Biochemist: The target is the pentacotripeptide-repeat region of a PRORP domain-containing protein from Mesangiospermae: MGLYGCQPNEYTYSYLAKGLCEKGRVSEGIGYYKEMRGKKGLVPTSSTYMILICSLSMERRYEEATEIMFDMLNNSMVPDLLTYKTLLEGICSEGKENEAFELLEEVRKKQGAMGDRTYKNILNGLHFVSQE

The starting binder is a nanobody: QVQLAESGGGLVQAGGSLRLSCAASGRTFSLFSMGWFRQAPGKERDFVAGIVIDDGNKYYADSVKGRFTITRDNYKNTLYLQMDSLKPEDTAVYYCKGLWYDEELKRYVLVWGQGTLVTVSS

A model of the two together, with the target as the first chain:
Amino acid sequence: MGLYGCQPNEYTYSYLAKGLCEKGRVSEGIGYYKEMRGKKGLVPTSSTYMILICSLSMERRYEEATEIMFDMLNNSMVPDLLTYKTLLEGICSEGKENEAFELLEEVRKKQGAMGDRTYKNILNGLHFVSQE
Amino acid sequence: QVQLAESGGGLVQAGGSLRLSCAASGRTFSLFSMGWFRQAPGKERDFVAGIVIDDGNKYYADSVKGRFTITRDNYKNTLYLQMDSLKPEDTAVYYCKGLWYDEELKRYVLVWGQGTLVTVSS
Repeated sequence: MGLYGCQPNEYTYSYLAKGLCEKGRVSEGIGYYKEMRGKKGLVPTSSTYMILICSLSMERRYEEATEIMFDMLNNSMVPDLLTYKTLLEGICSEGKENEAFELLEEVRKKQGAMGDRTYKNILNGLHFVSQE
Repeated sequence: QVQLAESGGGLVQAGGSLRLSCAASGRTFSLFSMGWFRQAPGKERDFVAGIVIDDGNKYYADSVKGRFTITRDNYKNTLYLQMDSLKPEDTAVYYCKGLWYDEELKRYVLVWGQGTLVTVSS
């Protein structure tokens, strides 16, 4: 009888990706995300998605963060308010406010992605982001 | 295009006051919000004060609360920043920022002014 339980699952990959990102090793964490999504066909946990998005945003890797956010939304998981603001206000802080507003409206169009209260909170916050 | 022009900057002693003006001109869009930002030499451009038109709420950075007052004259389409009890740390180029909605392009339009220098001497 062979051994069971030796193969990584979505919780194993999520734990590794999250832990690496929390230690500042973001590219290594993204590597595990890409492996689980591409080679294994596994979906990250909601908390893992949000840590990936926030970690990339804090490193100013906004295009990668945006791609992962839409992967999350396409898997019927919704980012929390802080995750949305971290990405969108990050884009604004680089002086790309028009792109941030366009992205906000694109996300808004996806059913279930953003309620009215969340949308208004984000829109108001984006008005006054300090430029970095 | 909407254009923003700041005025009212200058040299003032600590404890003094200045009033900045920001006049909006050009093509008319639906105004959403306006605000003031400042940039000291070698520093990032920081938020100072803002007003959202829809609800009329005013917002201030903690560093200026109680000293600065933002107002808007809707008739003249002009934003003001009254700066009282000025400190040397308030020395910066002050920028006006406005956000409009362009109905024809169905997108937000963000415009910055060119800035006005405020110098506060000790």

How does it sit?

Structural biologist: Every structure and outcome here is computed, not measured. Numbering is sequential along each chain, with no antibody scheme.

The nanobody covers a helical patch and the loop that follows. Its framework residues Phe37 and Phe47, with Tyr59 of CDR2, gather around target Phe128, while its Arg45 and Phe47 hydrogen-bond to target Gln131 and Ser130. In CDR1, Phe32 meets target Leu123 and Ser33 meets target His127. CDR3 covers target Phe101 and forms two salt bridges, from Lys97 to target Glu97 and from Arg107 to target Glu102.

Biochemist: What happens on mutating the binder's glycine 50 to tryptophan and leucine 99 to threonine?

Structural biologist: Gly50 in CDR2 grazes target Phe128, and Leu99 in CDR3 rests against target Phe101 and His127. Predicted affinity falls, and no reliable pose emerges. Tryptophan may crowd the site, or threonine may offer too little nonpolar surface.

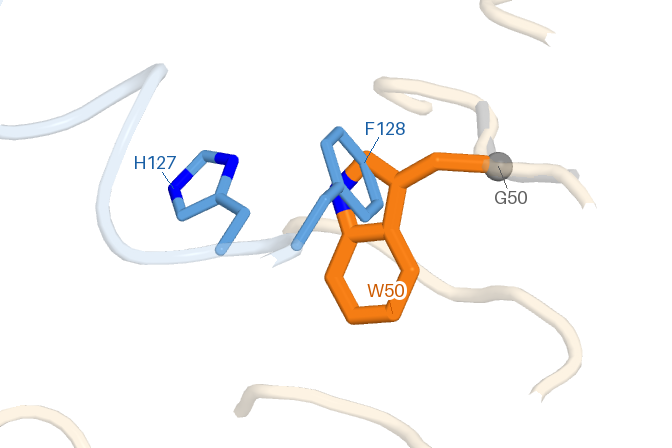
Glycine 50 to tryptophan, overlaid on the baseline pose near target His127 and Phe128, with the old residue gray, the new orange and the target's residues blue. The close-ups each come from a single predicted structure, whose polar contacts are dashed; the text follows the consensus of the predictions, so the two can differ.

Biochemist: And serine 33 to glycine with leucine 110 to phenylalanine?

Structural biologist: Ser33 touches target His127, and Leu110 in CDR3 touches target Glu97. The pair lowers predicted affinity and leaves the binder's placement uncertain. Glycine may give up a useful contact, or a rigid ring may fit poorly beside the glutamate.

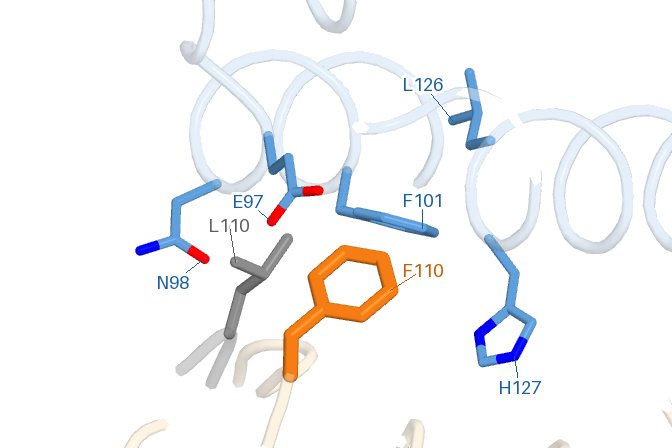
Leucine 110 to phenylalanine, near target Glu97, Asn98 and Phe101.

Biochemist: What about phenylalanine 32 to tyrosine and valine 109 to leucine?

Structural biologist: Phe32 lies on target Leu123, while Val109 in CDR3 only brushes target Asn98. Predicted affinity holds about level, so the baseline stays. Tyr32 keeps the same packing, probably because the ring survives. Leu109 finds no lasting partner, and binder Phe37 loses its contact with target Phe128.

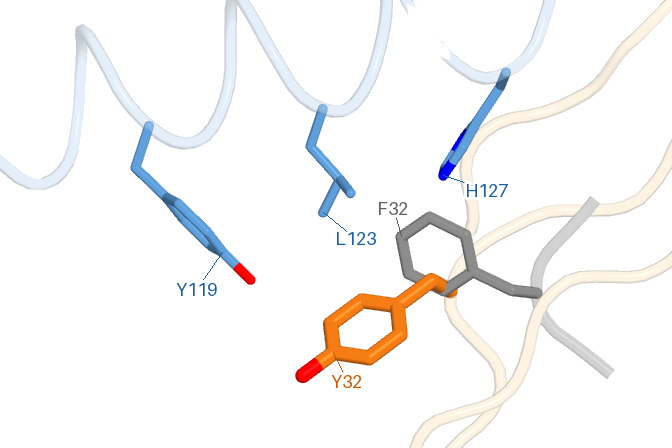
Phenylalanine 32 to tyrosine, near target Tyr119, Leu123 and His127.

Biochemist: What does leucine 99 to lysine do?

Structural biologist: It replaces the side chain lying against target Phe101 and His127, and predicted affinity falls. There is no trustworthy pose to inspect, but burying a charge where leucine meets two rings is plausibly costly.

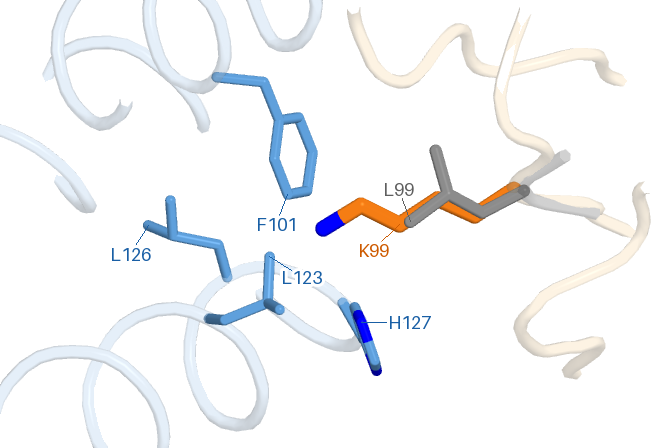
Leucine 99 to lysine, overlaid on the baseline pose near target Phe101, Leu126 and His127.

Biochemist: How about isoleucine 51 to valine with tyrosine 108 to valine?

Structural biologist: Ile51 in CDR2 skims target Phe128, and Tyr108 in CDR3 leans on target Phe101. Predicted affinity hardly moves, and neither mutation is kept. Val51 remains marginal, while Val108 touches target Phe101 and Leu123. Binder Ser33 and Val52 gain contacts, but Phe37 loses its packing and Arg45 its backbone hydrogen bond, so the changes may cancel.

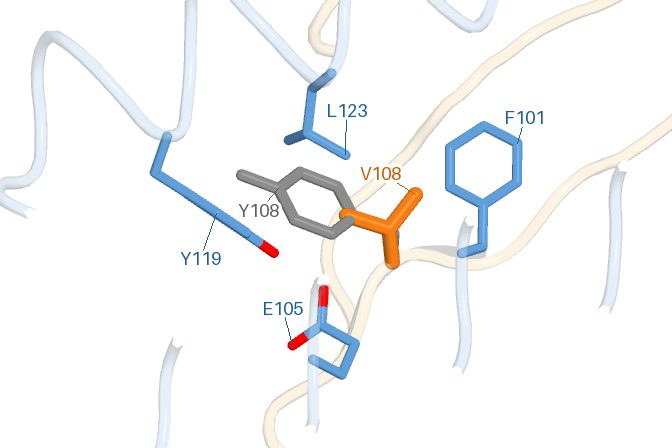
Tyrosine 108 to valine near target Phe101 and Leu123, with the old binder overlaid on the new pose.

Biochemist: And methionine 34 to alanine with glycine 50 to asparagine?

Structural biologist: Met34 in CDR1 and Gly50 both lie at the fringe of target Phe128. Predicted affinity drops, with no dependable pose. Both replacements of Gly50 add bulk where room may be scarce, but neither comes alone, and trimming methionine could disturb the nanobody's core.

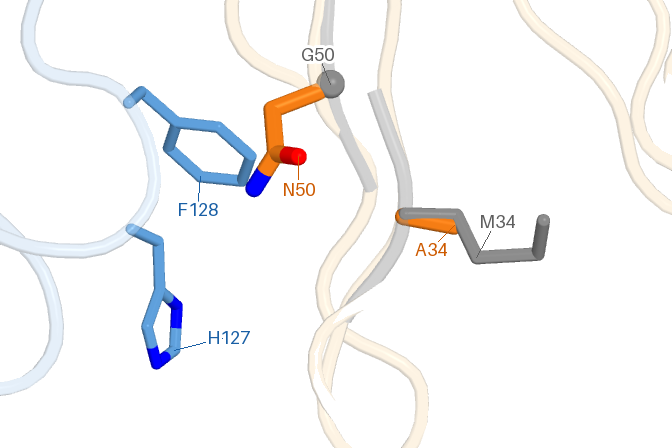
Glycine 50 to asparagine and methionine 34 to alanine, overlaid on the baseline pose near target His127 and Phe128.

Biochemist: What comes of isoleucine 51 to glutamate and lysine 97 to valine?

Structural biologist: Ile51 scarcely reaches the target, but Lys97 pairs with target Glu97 and hydrogen-bonds to the backbone of target His127. Predicted affinity falls, and the arrangement becomes unclear. Valine's side chain can make neither polar interaction, a likely cost, though the new charge at 51 may also hurt.

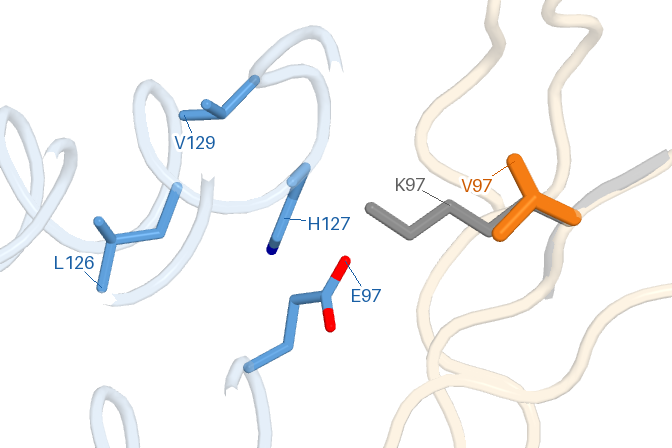
Lysine 97 to valine, overlaid on the baseline pose near target Glu97 and His127.

Biochemist: And valine 52 to isoleucine?

Structural biologist: Val52 in CDR2 lightly touches target Asn124 and Phe128. This variant has lower predicted affinity and cannot be placed reliably. Such faint contacts don't explain the result, though space may be tight.

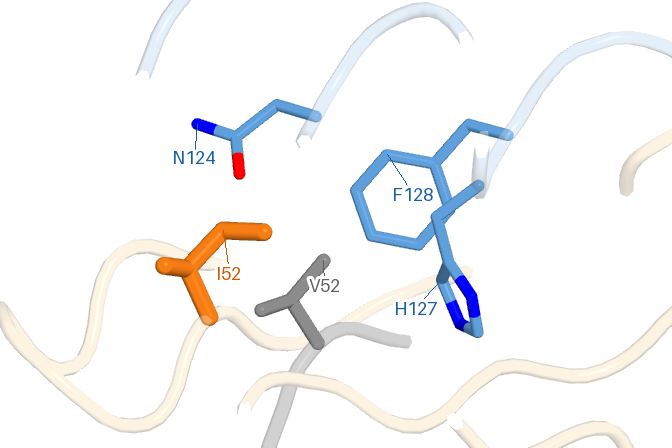
Valine 52 to isoleucine, near target Asn124, His127 and Phe128.

Biochemist: What about tyrosine 108 to tryptophan?

Structural biologist: Tyr108 rests on target Phe101. Predicted affinity rises sharply, and this variant becomes the baseline. Trp108 keeps that contact, extends to target Glu105 and Leu123, and hydrogen-bonds to target Glu105 and Tyr119. The larger indole, a broad nonpolar face with a hydrogen-bond donor, seems to suit this mixed surface well enough to outweigh losing the salt bridge from Arg107 to target Glu102.

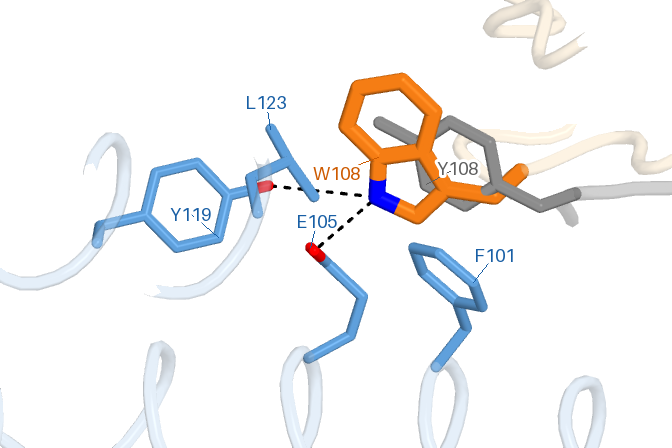
Tyrosine 108 to tryptophan, near target Phe101, Glu105, Tyr119 and Leu123.

Biochemist: How does phenylalanine 32 to tyrosine fare with serine 33 to glycine?

Structural biologist: In this baseline, Phe32 touches target Leu123 and His127, and Ser33 hydrogen-bonds to that histidine. Predicted affinity is essentially unchanged, so neither is adopted. Tyr32 stays on the leucine and hydrogen-bonds to target Asn124, and binder Arg45 adds a backbone hydrogen bond with target Ser130. These gains may offset Gly33 nearly losing touch with the histidine.

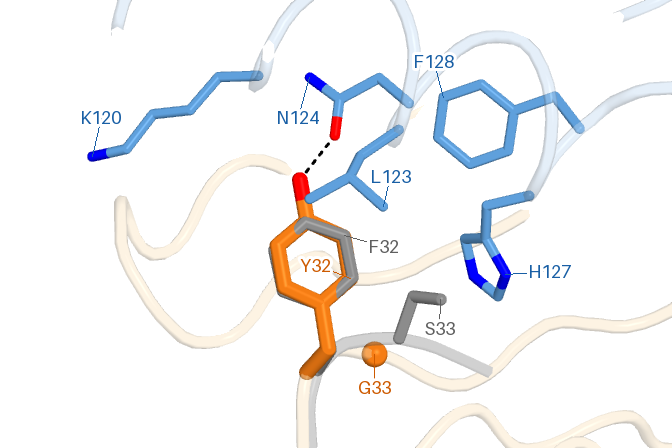
Phenylalanine 32 to tyrosine and serine 33 to glycine, near target Leu123, Asn124 and His127.

Biochemist: And aspartate 54 to asparagine?

Structural biologist: Asp54 in CDR2 forms a salt bridge with target Lys120. Predicted affinity stays about the same, and the baseline stands. Asn54 has no steady partner, and a few other contacts shift. The bridge apparently contributes little, as is common for ion pairs exposed to water.

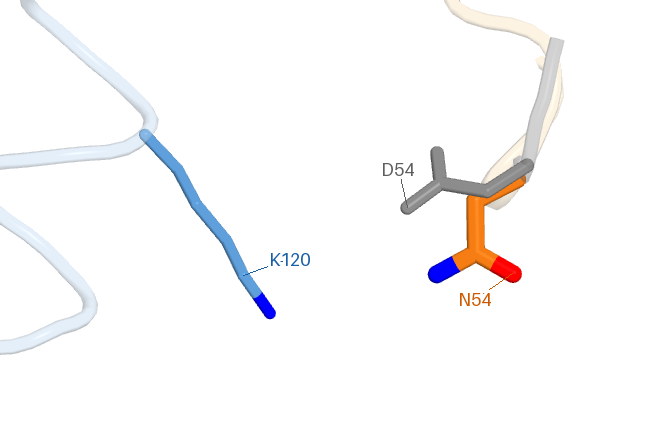
Aspartate 54 to asparagine, near target Lys120.

Biochemist: What about phenylalanine 32 to isoleucine with tyrosine 59 to methionine?

Structural biologist: Phe32 covers target Leu123 and His127, and Tyr59 flanks target Phe128. Predicted affinity falls steeply, leaving no credible pose. Two flat rings disappear together. Branched isoleucine may fit the helix poorly, but either mutation could be responsible.

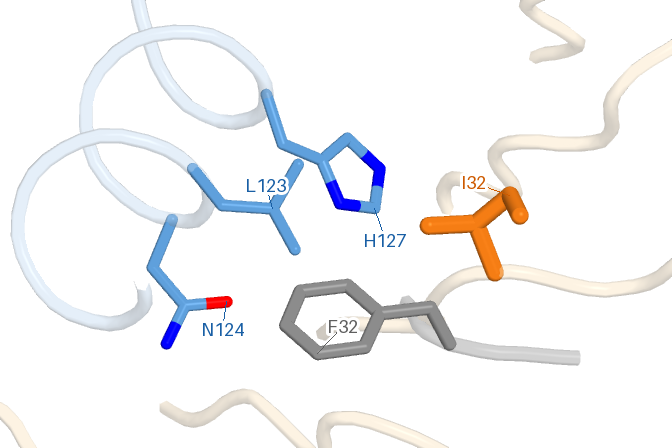
Phenylalanine 32 to isoleucine, near target Leu123, Asn124 and His127.

Biochemist: And glutamate 103 to aspartate?

Structural biologist: Glu103 in CDR3 has no persistent target contact. Predicted affinity is about level, and the mutation is left behind. Asp103 also lacks a partner, so shortening this side chain while keeping its charge probably matters little.

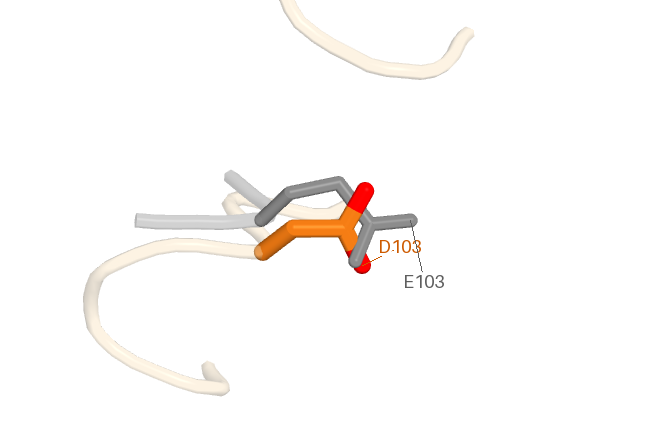
Glutamate 103 to aspartate, with no target residue close enough to draw.

Biochemist: What does leucine 99 to tyrosine do?

Structural biologist: Leu99 still nestles against target Phe101 and His127. There is a large fall in predicted affinity, and the pose is unresolved. Together with the lysine variant and the paired threonine variant, this suggests a site suited to leucine's size and nonpolar character.

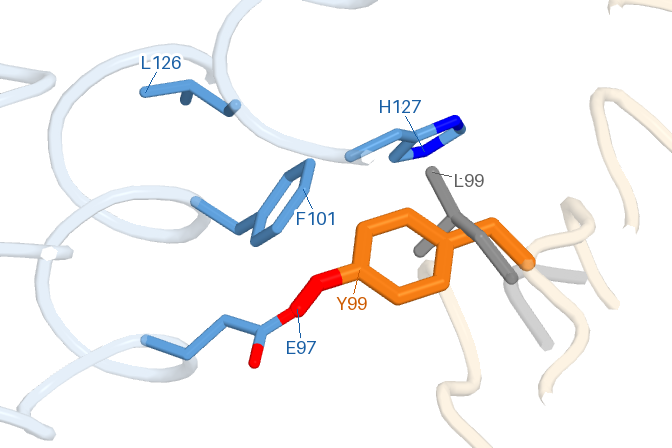
Leucine 99 to tyrosine, near target Glu97, Phe101, Leu126 and His127.

Biochemist: How about serine 33 to aspartate and aspartate 54 to glutamine?

Structural biologist: Ser33 hydrogen-bonds to target His127, and Asp54 pairs with target Lys120. Predicted affinity drops sharply, without a reliable placement. Since asparagine at 54 is tolerated, suspicion falls on the added charge and bulk at 33, though that mutation is not isolated.

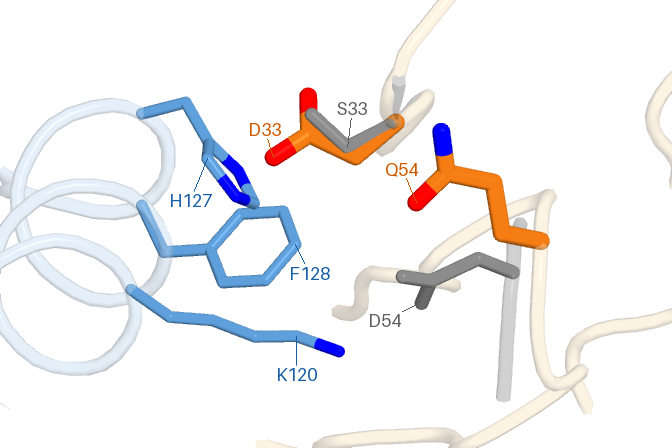
Serine 33 to aspartate and aspartate 54 to glutamine, overlaid on the baseline pose near target Lys120, His127 and Phe128.

Biochemist: And phenylalanine 32 to tyrosine with tyrosine 101 to tryptophan?

Structural biologist: Phe32 contacts target Leu123 and His127, while the binder's Tyr101, in CDR3, has no regular partner. Predicted affinity rises, and both mutations join the baseline. Tyr32 lies against target Leu123 and Asn124, hydrogen-bonding to the latter. Trp101 reaches target Glu105, and binder Leu99 picks up target Leu123. Earlier pairs containing Tyr32 are neutral, which hints that tryptophan's longer reach helps, but the two may act together.

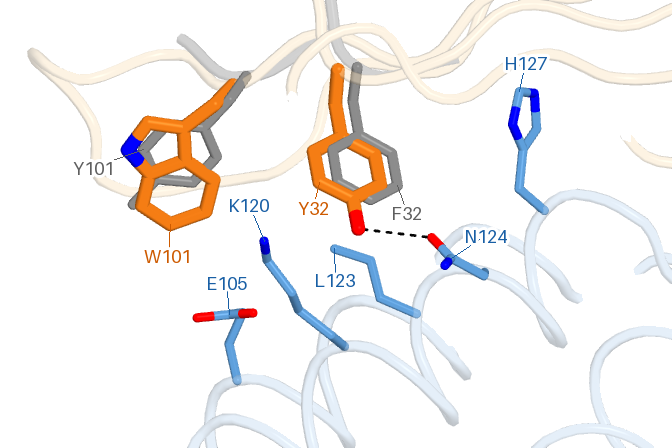
Phenylalanine 32 to tyrosine and tyrosine 101 to tryptophan, near target Glu105, Leu123 and Asn124.

Biochemist: What about tyrosine 59 to glutamine with leucine 110 to proline?

Structural biologist: Tyr59 borders target Phe128, and Leu110 now touches target Glu97 and Phe101. The pair raises predicted affinity, and both are kept. Gln59 and Pro110 retain those partners. Binder Arg107 gains contacts with target Asn98 and Glu102, including a hydrogen bond to the asparagine, while Trp108 lets go of target Glu105 and Val52 of target Phe128. Proline may stiffen CDR3 in a useful shape, though its effect cannot be separated from glutamine's.

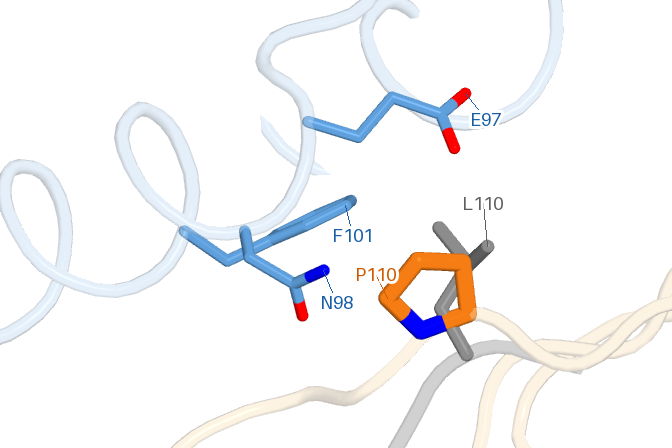
Leucine 110 to proline, near target Glu97, Asn98 and Phe101.

Biochemist: Which design comes out best overall?

Structural biologist: The one carrying Tyr32, Gln59, Trp101, Trp108 and Pro110: QVQLAESGGGLVQAGGSLRLSCAASGRTFSLYSMGWFRQAPGKERDFVAGIVIDDGNKQYADSVKGRFTITRDNYKNTLYLQMDSLKPEDTAVYYCKGLWWDEELKRWVPVWGQGTLVTVSS

Its predicted affinity is far above the starting design's, and the modelled interface is moderately confident.

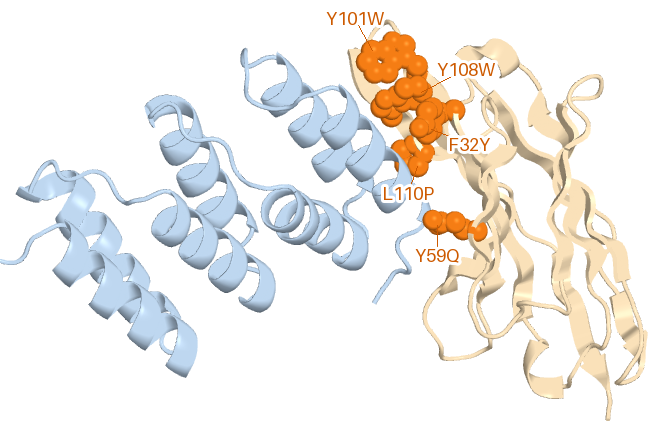
The whole final complex, with the target pale blue, the binder pale orange and side chains that differ from the start as orange spheres.

Biochemist: So what does this target want from a binder?

Structural biologist: Most clearly, the predictions favor tryptophan at binder position 108, spanning target Phe101 and Leu123 and hydrogen-bonding to target Tyr119, and leucine at 99 against target Phe101 and His127. With less certainty, since the mutations come in pairs, they favor an aromatic ring at 32, a small neutral residue at 33, and lysine at 97 opposite target Glu97. Tyr32 with Trp101, and Gln59 with Pro110, are favored as combinations. The unmutated framework supplies rings around target Phe128 and hydrogen bonds to the adjoining loop.

The predictions disfavor lysine or tyrosine at binder position 99 and isoleucine at 52. Variants that enlarge Gly50, put aspartate at 33 or put phenylalanine at 110 also fare poorly, although their partner mutations may share the blame. The charge at 54 and the side-chain length at 103 appear to matter little. What the predictions seem to reward is a close fit around the target's rings, with hydrogen bonds at the edges.